# Designing a nanobody against a DUF3848 protein

The target is the DUF3848 domain-containing protein from Agathobacter rectalis.

Target sequence: MDENVIEIKKQVRKVIELLEQRIILEPNRPILKTLYDRYMKAEEIISSNEDISKIMISGGCRAYLDAFSDYMNPLLGEMDKAEKMLSNLKK

Starting nanobody, numbered sequentially rather than by an antibody scheme: QVQLQESGGGLVQAGGSLRLSCAASGNISNIRVYGWYRQAPGKEREFVAGIYRTTLLYADSVKGRFTISRDNAKNTVYLQMNSLKPEDTAVYYCAAFDGRTIDLYWGQGTQVTVSS

Every structure and binding outcome here comes from computation, not from measurement.

## p.Leu104Ser

The binder's Leu104, in CDR3, rests against Pro27 in a loop of the target. What happens to predicted binding if we go with p.Leu104Ser?

It gets much weaker, and the starting design remains the current lead. No reliable binding pose emerges. Serine is short and polar, so it probably cannot replace the hydrophobic surface that leucine offers the proline ring.

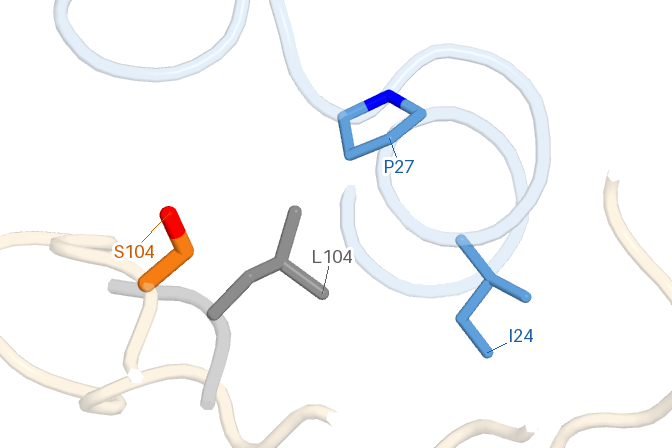
Close-up of p.Leu104Ser near target Ile24 and Pro27, with the old side chain in gray, the new one in orange and target residues in blue. These views use one predicted model apiece and draw its polar contacts as dashes; only those that persist from model to model count as bonds in the text.

## p.Ile102Val

Also in CDR3, Ile102 lies against the target's helical Lys33, Tyr36 and Asp37. With p.Ile102Val, would the binder be expected to hold on more firmly?

No, less firmly. Valine keeps Lys33 and Tyr36 but loses Asp37. The binder's Gly99 gains a backbone hydrogen bond to target Tyr36, and its Trp106 meets target Pro27, yet these apparently do not make up for the shorter side chain.

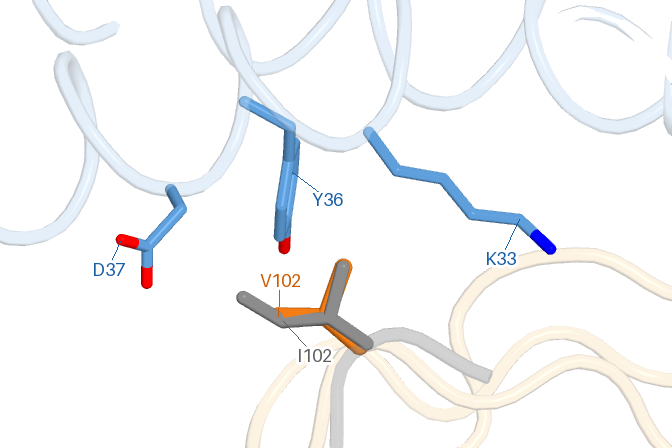
Position 102 with p.Ile102Val, beside target Lys33, Tyr36 and Asp37.

## p.Arg53Gly

Arg53 in CDR2 forms a salt bridge with target Glu17. What does p.Arg53Gly do to computed affinity?

It leaves it about unchanged, and the current lead stays. Glycine makes no lasting contact with the target, so the bridge seems to contribute little overall, as is common for charge pairs exposed to water.

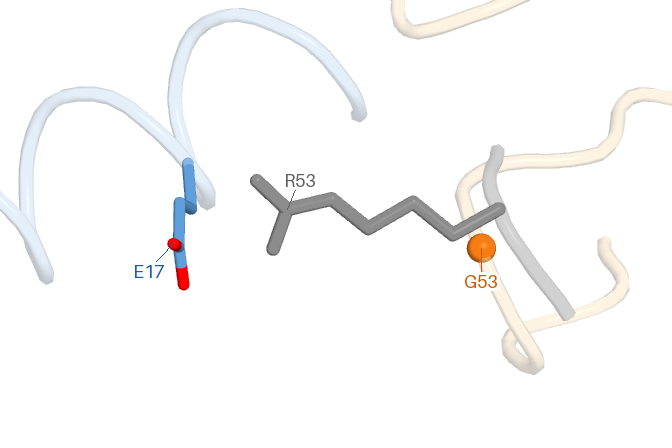
The p.Arg53Gly site and target Glu17.

## p.Phe97Leu

Phe97 in CDR3 presses against the target's Glu20, Ile23 and Tyr36. Would p.Phe97Leu be a step backward?

Yes, predicted binding worsens sharply, and the complex cannot be modelled with confidence. Leucine is hydrophobic too, but it probably lacks the broad, flat face needed to span these residues.

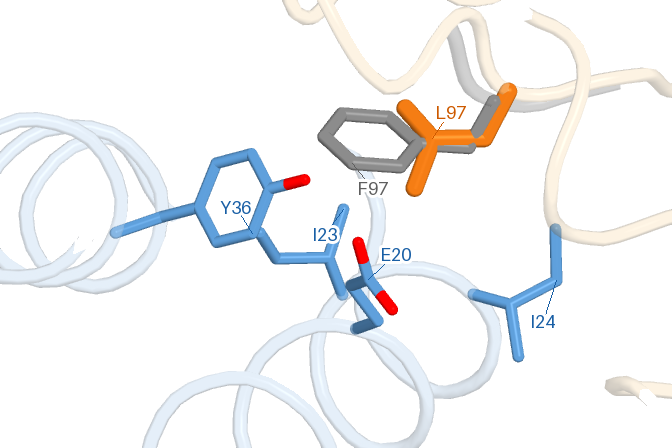
A view of p.Phe97Leu with target Glu20, Ile23, Ile24 and Tyr36.

## p.Ile102Phe

Return to the binder's Ile102 and its target neighbors Lys33, Tyr36 and Asp37. What happens when the binder carries p.Ile102Phe?

Predicted binding deteriorates badly, with no dependable pose. The ring may be too bulky. Since the smaller valine also loses ground, this site seems to suit isoleucine's particular size and shape.

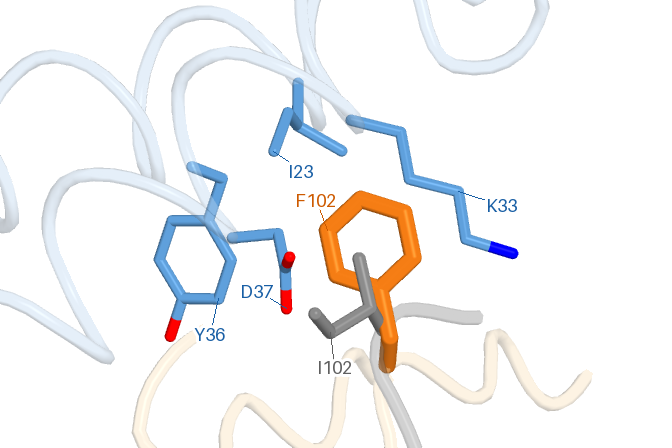
The p.Ile102Phe mutation among target Ile23, Lys33, Tyr36 and Asp37.

## p.Phe97Met

The current lead still has Phe97 against target Glu20, Ile23 and Tyr36. Where does binding go with the flexible side chain of p.Phe97Met?

It is predicted to get far weaker, and the binder finds no convincing placement. Methionine has reach, but a thin, mobile chain is probably a poor substitute for a rigid ring.

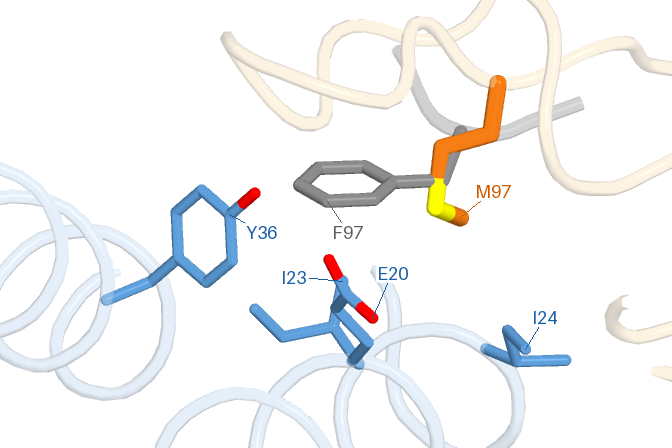
Position 97 with p.Phe97Met, beside target Glu20, Ile23, Ile24 and Tyr36.

## p.Phe97Ile

Suppose a branched side chain takes over from the ring facing target Glu20, Ile23 and Tyr36. Would p.Phe97Ile give a firmer modelled grip?

No, a much looser one, without a trustworthy pose. Isoleucine puts its bulk close to the backbone and likely leaves the far end of the ring's space empty.

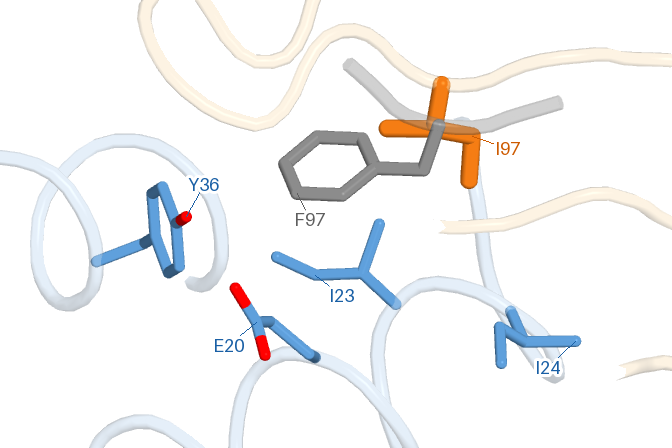
Close-up of p.Phe97Ile with target Glu20, Ile23, Ile24 and Tyr36.

## p.Phe97Val

Valine offers a smaller branched group to the same target residues, Glu20, Ile23 and Tyr36. What does p.Phe97Val do to predicted affinity?

It lowers it greatly, and again the pose is uncertain. Together, the mutations at this position suggest that hydrophobicity is not enough without the ring's size and shape.

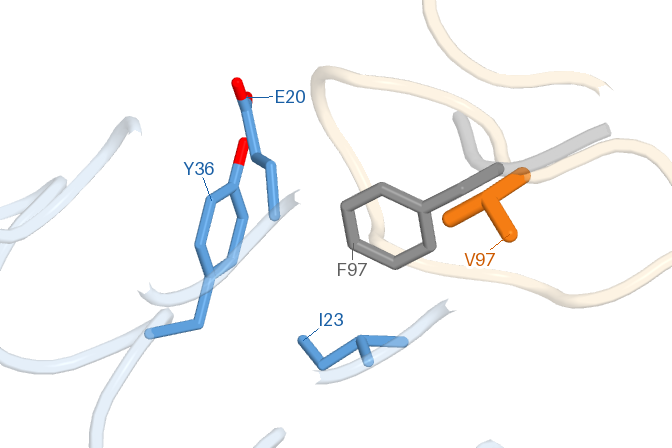
The p.Phe97Val site with target Glu20, Ile23 and Tyr36.

## p.Gly35Glu

Gly35 in CDR1 only grazes target Ile24. Would p.Gly35Glu set the binder back?

Yes, the prediction is far worse, and no well-defined complex appears. Glycine may be leaving room for Ile24, in which case glutamate would push both bulk and charge against a hydrophobic side chain.

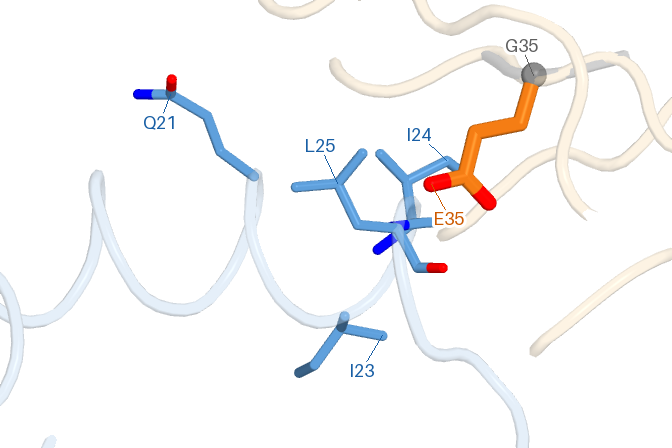
The p.Gly35Glu variant laid onto the current lead's pose, near target Gln21, Ile23, Ile24 and Leu25.

## p.Arg32Tyr

Arg32 in CDR1 makes a salt bridge with target Glu20. How does binding fare when the binder carries p.Arg32Tyr?

It is predicted to deteriorate severely, leaving no credible pose. Tyrosine removes the positive charge and puts a stiff ring in place of a flexible chain, and either change could be responsible.

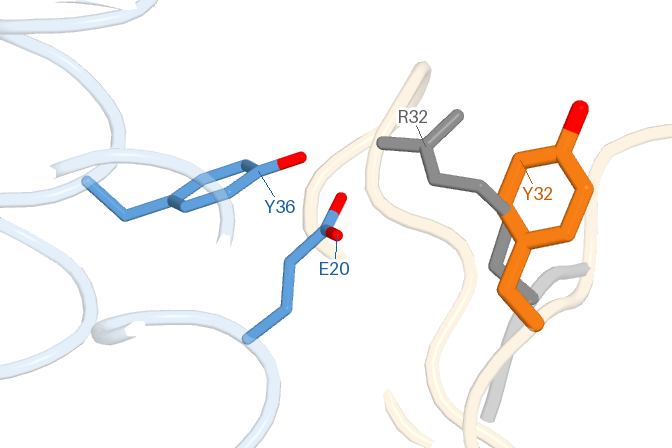
A view of p.Arg32Tyr with target Glu20 and Tyr36.

## p.Gly99Ala

Gly99 in CDR3 just brushes target Tyr36. What happens to binding if we go with p.Gly99Ala?

It improves in the prediction, and this design becomes the current lead. Ala99 now packs against Tyr36, while the binder's Arg32 adds packing against target Glu20. The methyl group probably fills a small gap beside the tyrosine and may also steady the loop.

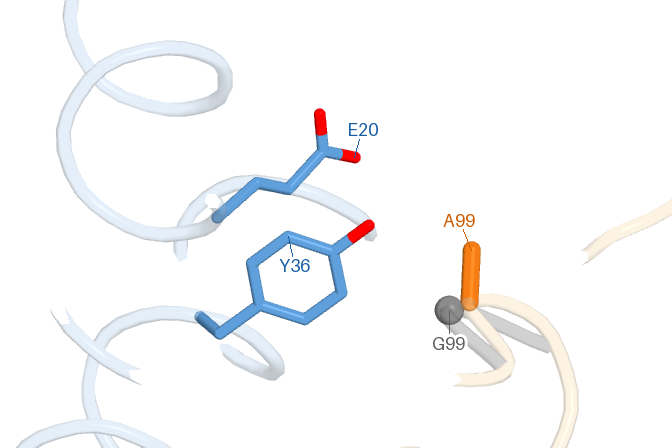
The p.Gly99Ala mutation near target Glu20 and Tyr36.

## p.Val33Leu

In the current lead, which now carries Ala99, CDR1's Val33 touches target Glu20 and Ile24. Would p.Val33Leu be expected to hold the target more firmly?

No, less firmly, so valine stays. Leucine keeps both neighbors, but the binder's Leu57, Phe97 and Ala99 lose their packing against target Leu25, Glu20 and Tyr36, respectively. The extra bulk may wedge the surfaces apart.

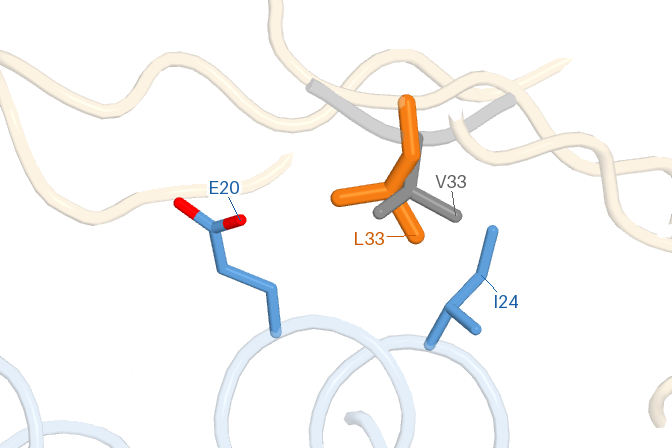
Position 33 with p.Val33Leu, beside target Glu20 and Ile24.

## p.Asp103Pro

Asp103 in CDR3 pairs with target Lys33 through a salt bridge. What does p.Asp103Pro do to computed affinity?

It lowers it steeply, and no pose can be trusted. Proline both removes the charge and constrains the backbone, so this design cannot tell us which matters more.

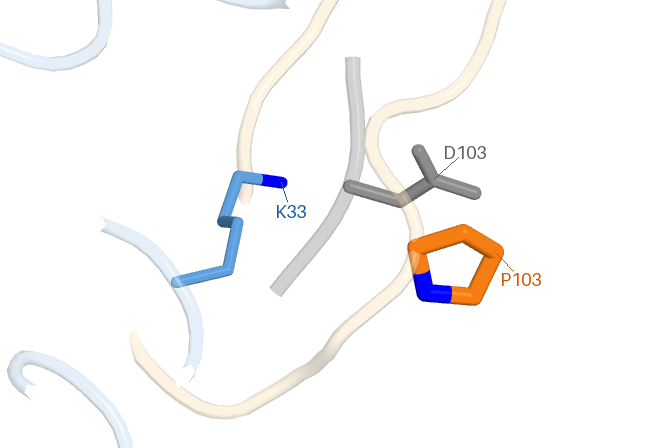
The p.Asp103Pro site and target Lys33.

## p.Leu104Phe

Consider again the binder's Leu104, resting on target Pro27. Would p.Leu104Phe be a step backward?

No, it is a large predicted step forward, and it joins Ala99 in the current lead. Phe104 reaches the target's Ile23, Ile24 and Lys33 as well as Pro27. The binder's Leu57 slips off target Leu25, and its Phe97 off target Glu20, but the broader coverage apparently outweighs both losses. From serine through leucine to phenylalanine, more hydrophobic surface here goes with a better prediction.

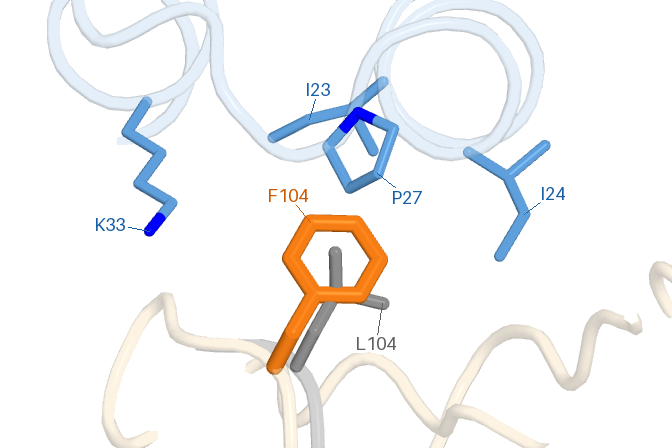
Close-up of p.Leu104Phe with target Ile23, Ile24, Pro27 and Lys33.

## p.Leu57Met

Leu57 in CDR2 now makes only glancing contact with target Gln21 and Ile24. What happens when the binder carries p.Leu57Met?

Predicted binding improves, and the current lead takes on Met57 too. Methionine settles against both residues, although the binder's Val33 loses its packing on target Glu20. The longer, unbranched chain probably closes a distance that leucine cannot.

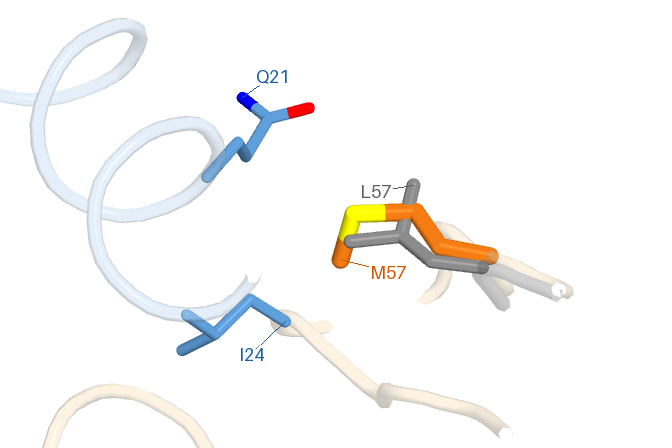
A view of p.Leu57Met with target Gln21 and Ile24.

## p.Phe97Met in a new background

With Ala99, Phe104 and Met57 in place, the binder's Phe97 contacts target Ile23 and Tyr36. What happens to binding if we go with p.Phe97Met now?

It is predicted to be much weaker, so phenylalanine stays. This time there is a pose to inspect: Met97 touches target Glu20 and Ile23 but misses Tyr36. The binder's Ala99 trades its packing on Tyr36 for a backbone hydrogen bond, while its Arg32 and Phe47 lose packing on target Glu20 and Ile24, respectively. The ring seems to support the contacts around it as well as making its own.

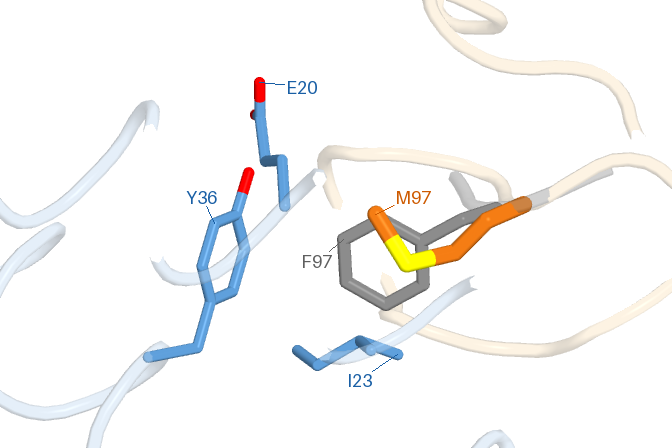
The p.Phe97Met mutation beside target Glu20, Ile23 and Tyr36.

## p.Arg32His

The binder's Arg32 packs against and forms a salt bridge with target Glu20, but also lies near the like charge of target Arg13. Would p.Arg32His give a firmer modelled hold?

No, a less firm one, and arginine is kept. Histidine avoids the like-charge encounter and still packs on Glu20, but a hydrogen bond replaces the salt bridge. Given the tyrosine result too, the charge pair appears worth the nearby repulsion.

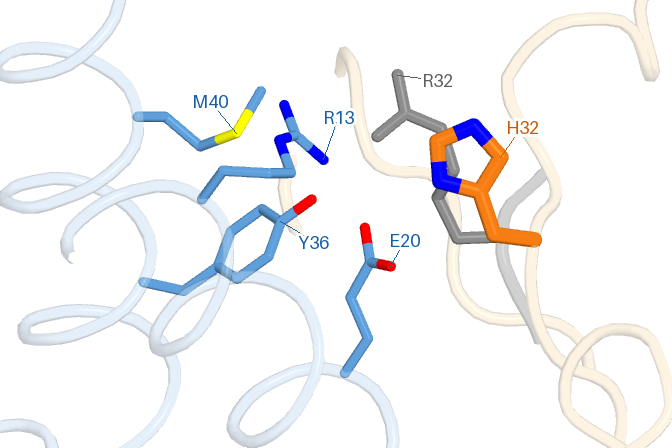
Position 32 with p.Arg32His, among target Arg13, Glu20, Tyr36 and Met40.

## p.Tyr52Asp

Tyr52 in CDR2 lies along the target's Glu17, Glu20 and Gln21 and hydrogen-bonds to Glu20. What does p.Tyr52Asp do to predicted affinity?

It lowers it drastically, with no reliable pose. Aspartate gives up the ring's packing surface and brings a negative charge toward the glutamates, which probably repel it.

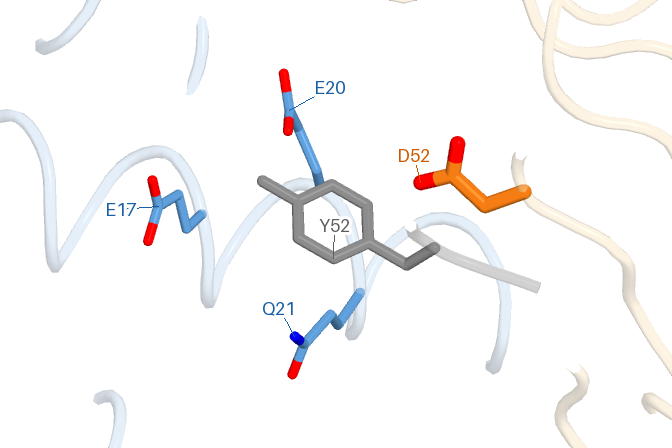
The p.Tyr52Asp site with target Glu17, Glu20 and Gln21.

## What this target wants from a binder

The best design carries p.Leu57Met, p.Gly99Ala and p.Leu104Phe. Its interface is modelled with confidence, and it is predicted to bind far better than the starting nanobody.

Final sequence: QVQLQESGGGLVQAGGSLRLSCAASGNISNIRVYGWYRQAPGKEREFVAGIYRTTLMYADSVKGRFTISRDNAKNTVYLQMNSLKPEDTAVYYCAAFDARTIDFYWGQGTQVTVSS

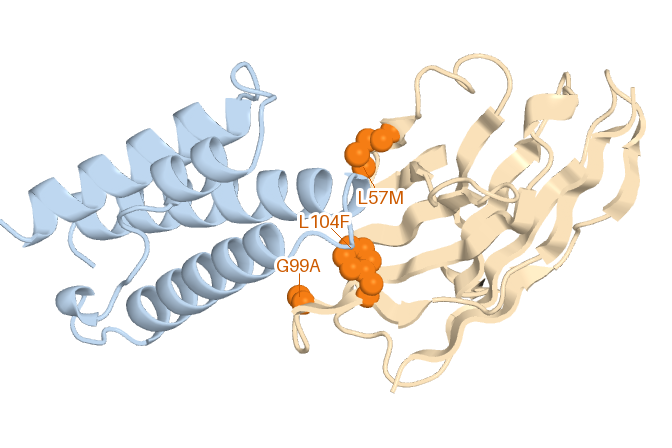
The whole final complex, with the target in pale blue, the binder in pale orange and the side chains that differ from the start as orange spheres.

The predictions favor close hydrophobic coverage of the target's Ile23, Ile24, Pro27 and Tyr36. On the binder, that means phenylalanine at 97 and 104, a small alanine at 99, isoleucine at 102 and a long, flexible methionine at 57. Framework residues Tyr37, Phe47 and Trp106 also meet this surface, with Tyr37 hydrogen-bonding to the backbone of target Ile24, though no mutation tests them.

For the charged residues, the predictions favor binder Arg32 and Tyr52 around target Glu20, and binder Asp103 opposite target Lys33. The bridge from binder Arg53 to target Glu17 appears dispensable.

They argue against losing the ring at binder position 97, shrinking or enlarging Ile102, adding bulk at 33, or placing a small polar residue at 104, proline at 103 or an acid at 35 or 52. The predicted gains all come from modestly extending a nonpolar side chain, or adding one, where the target seems to leave room.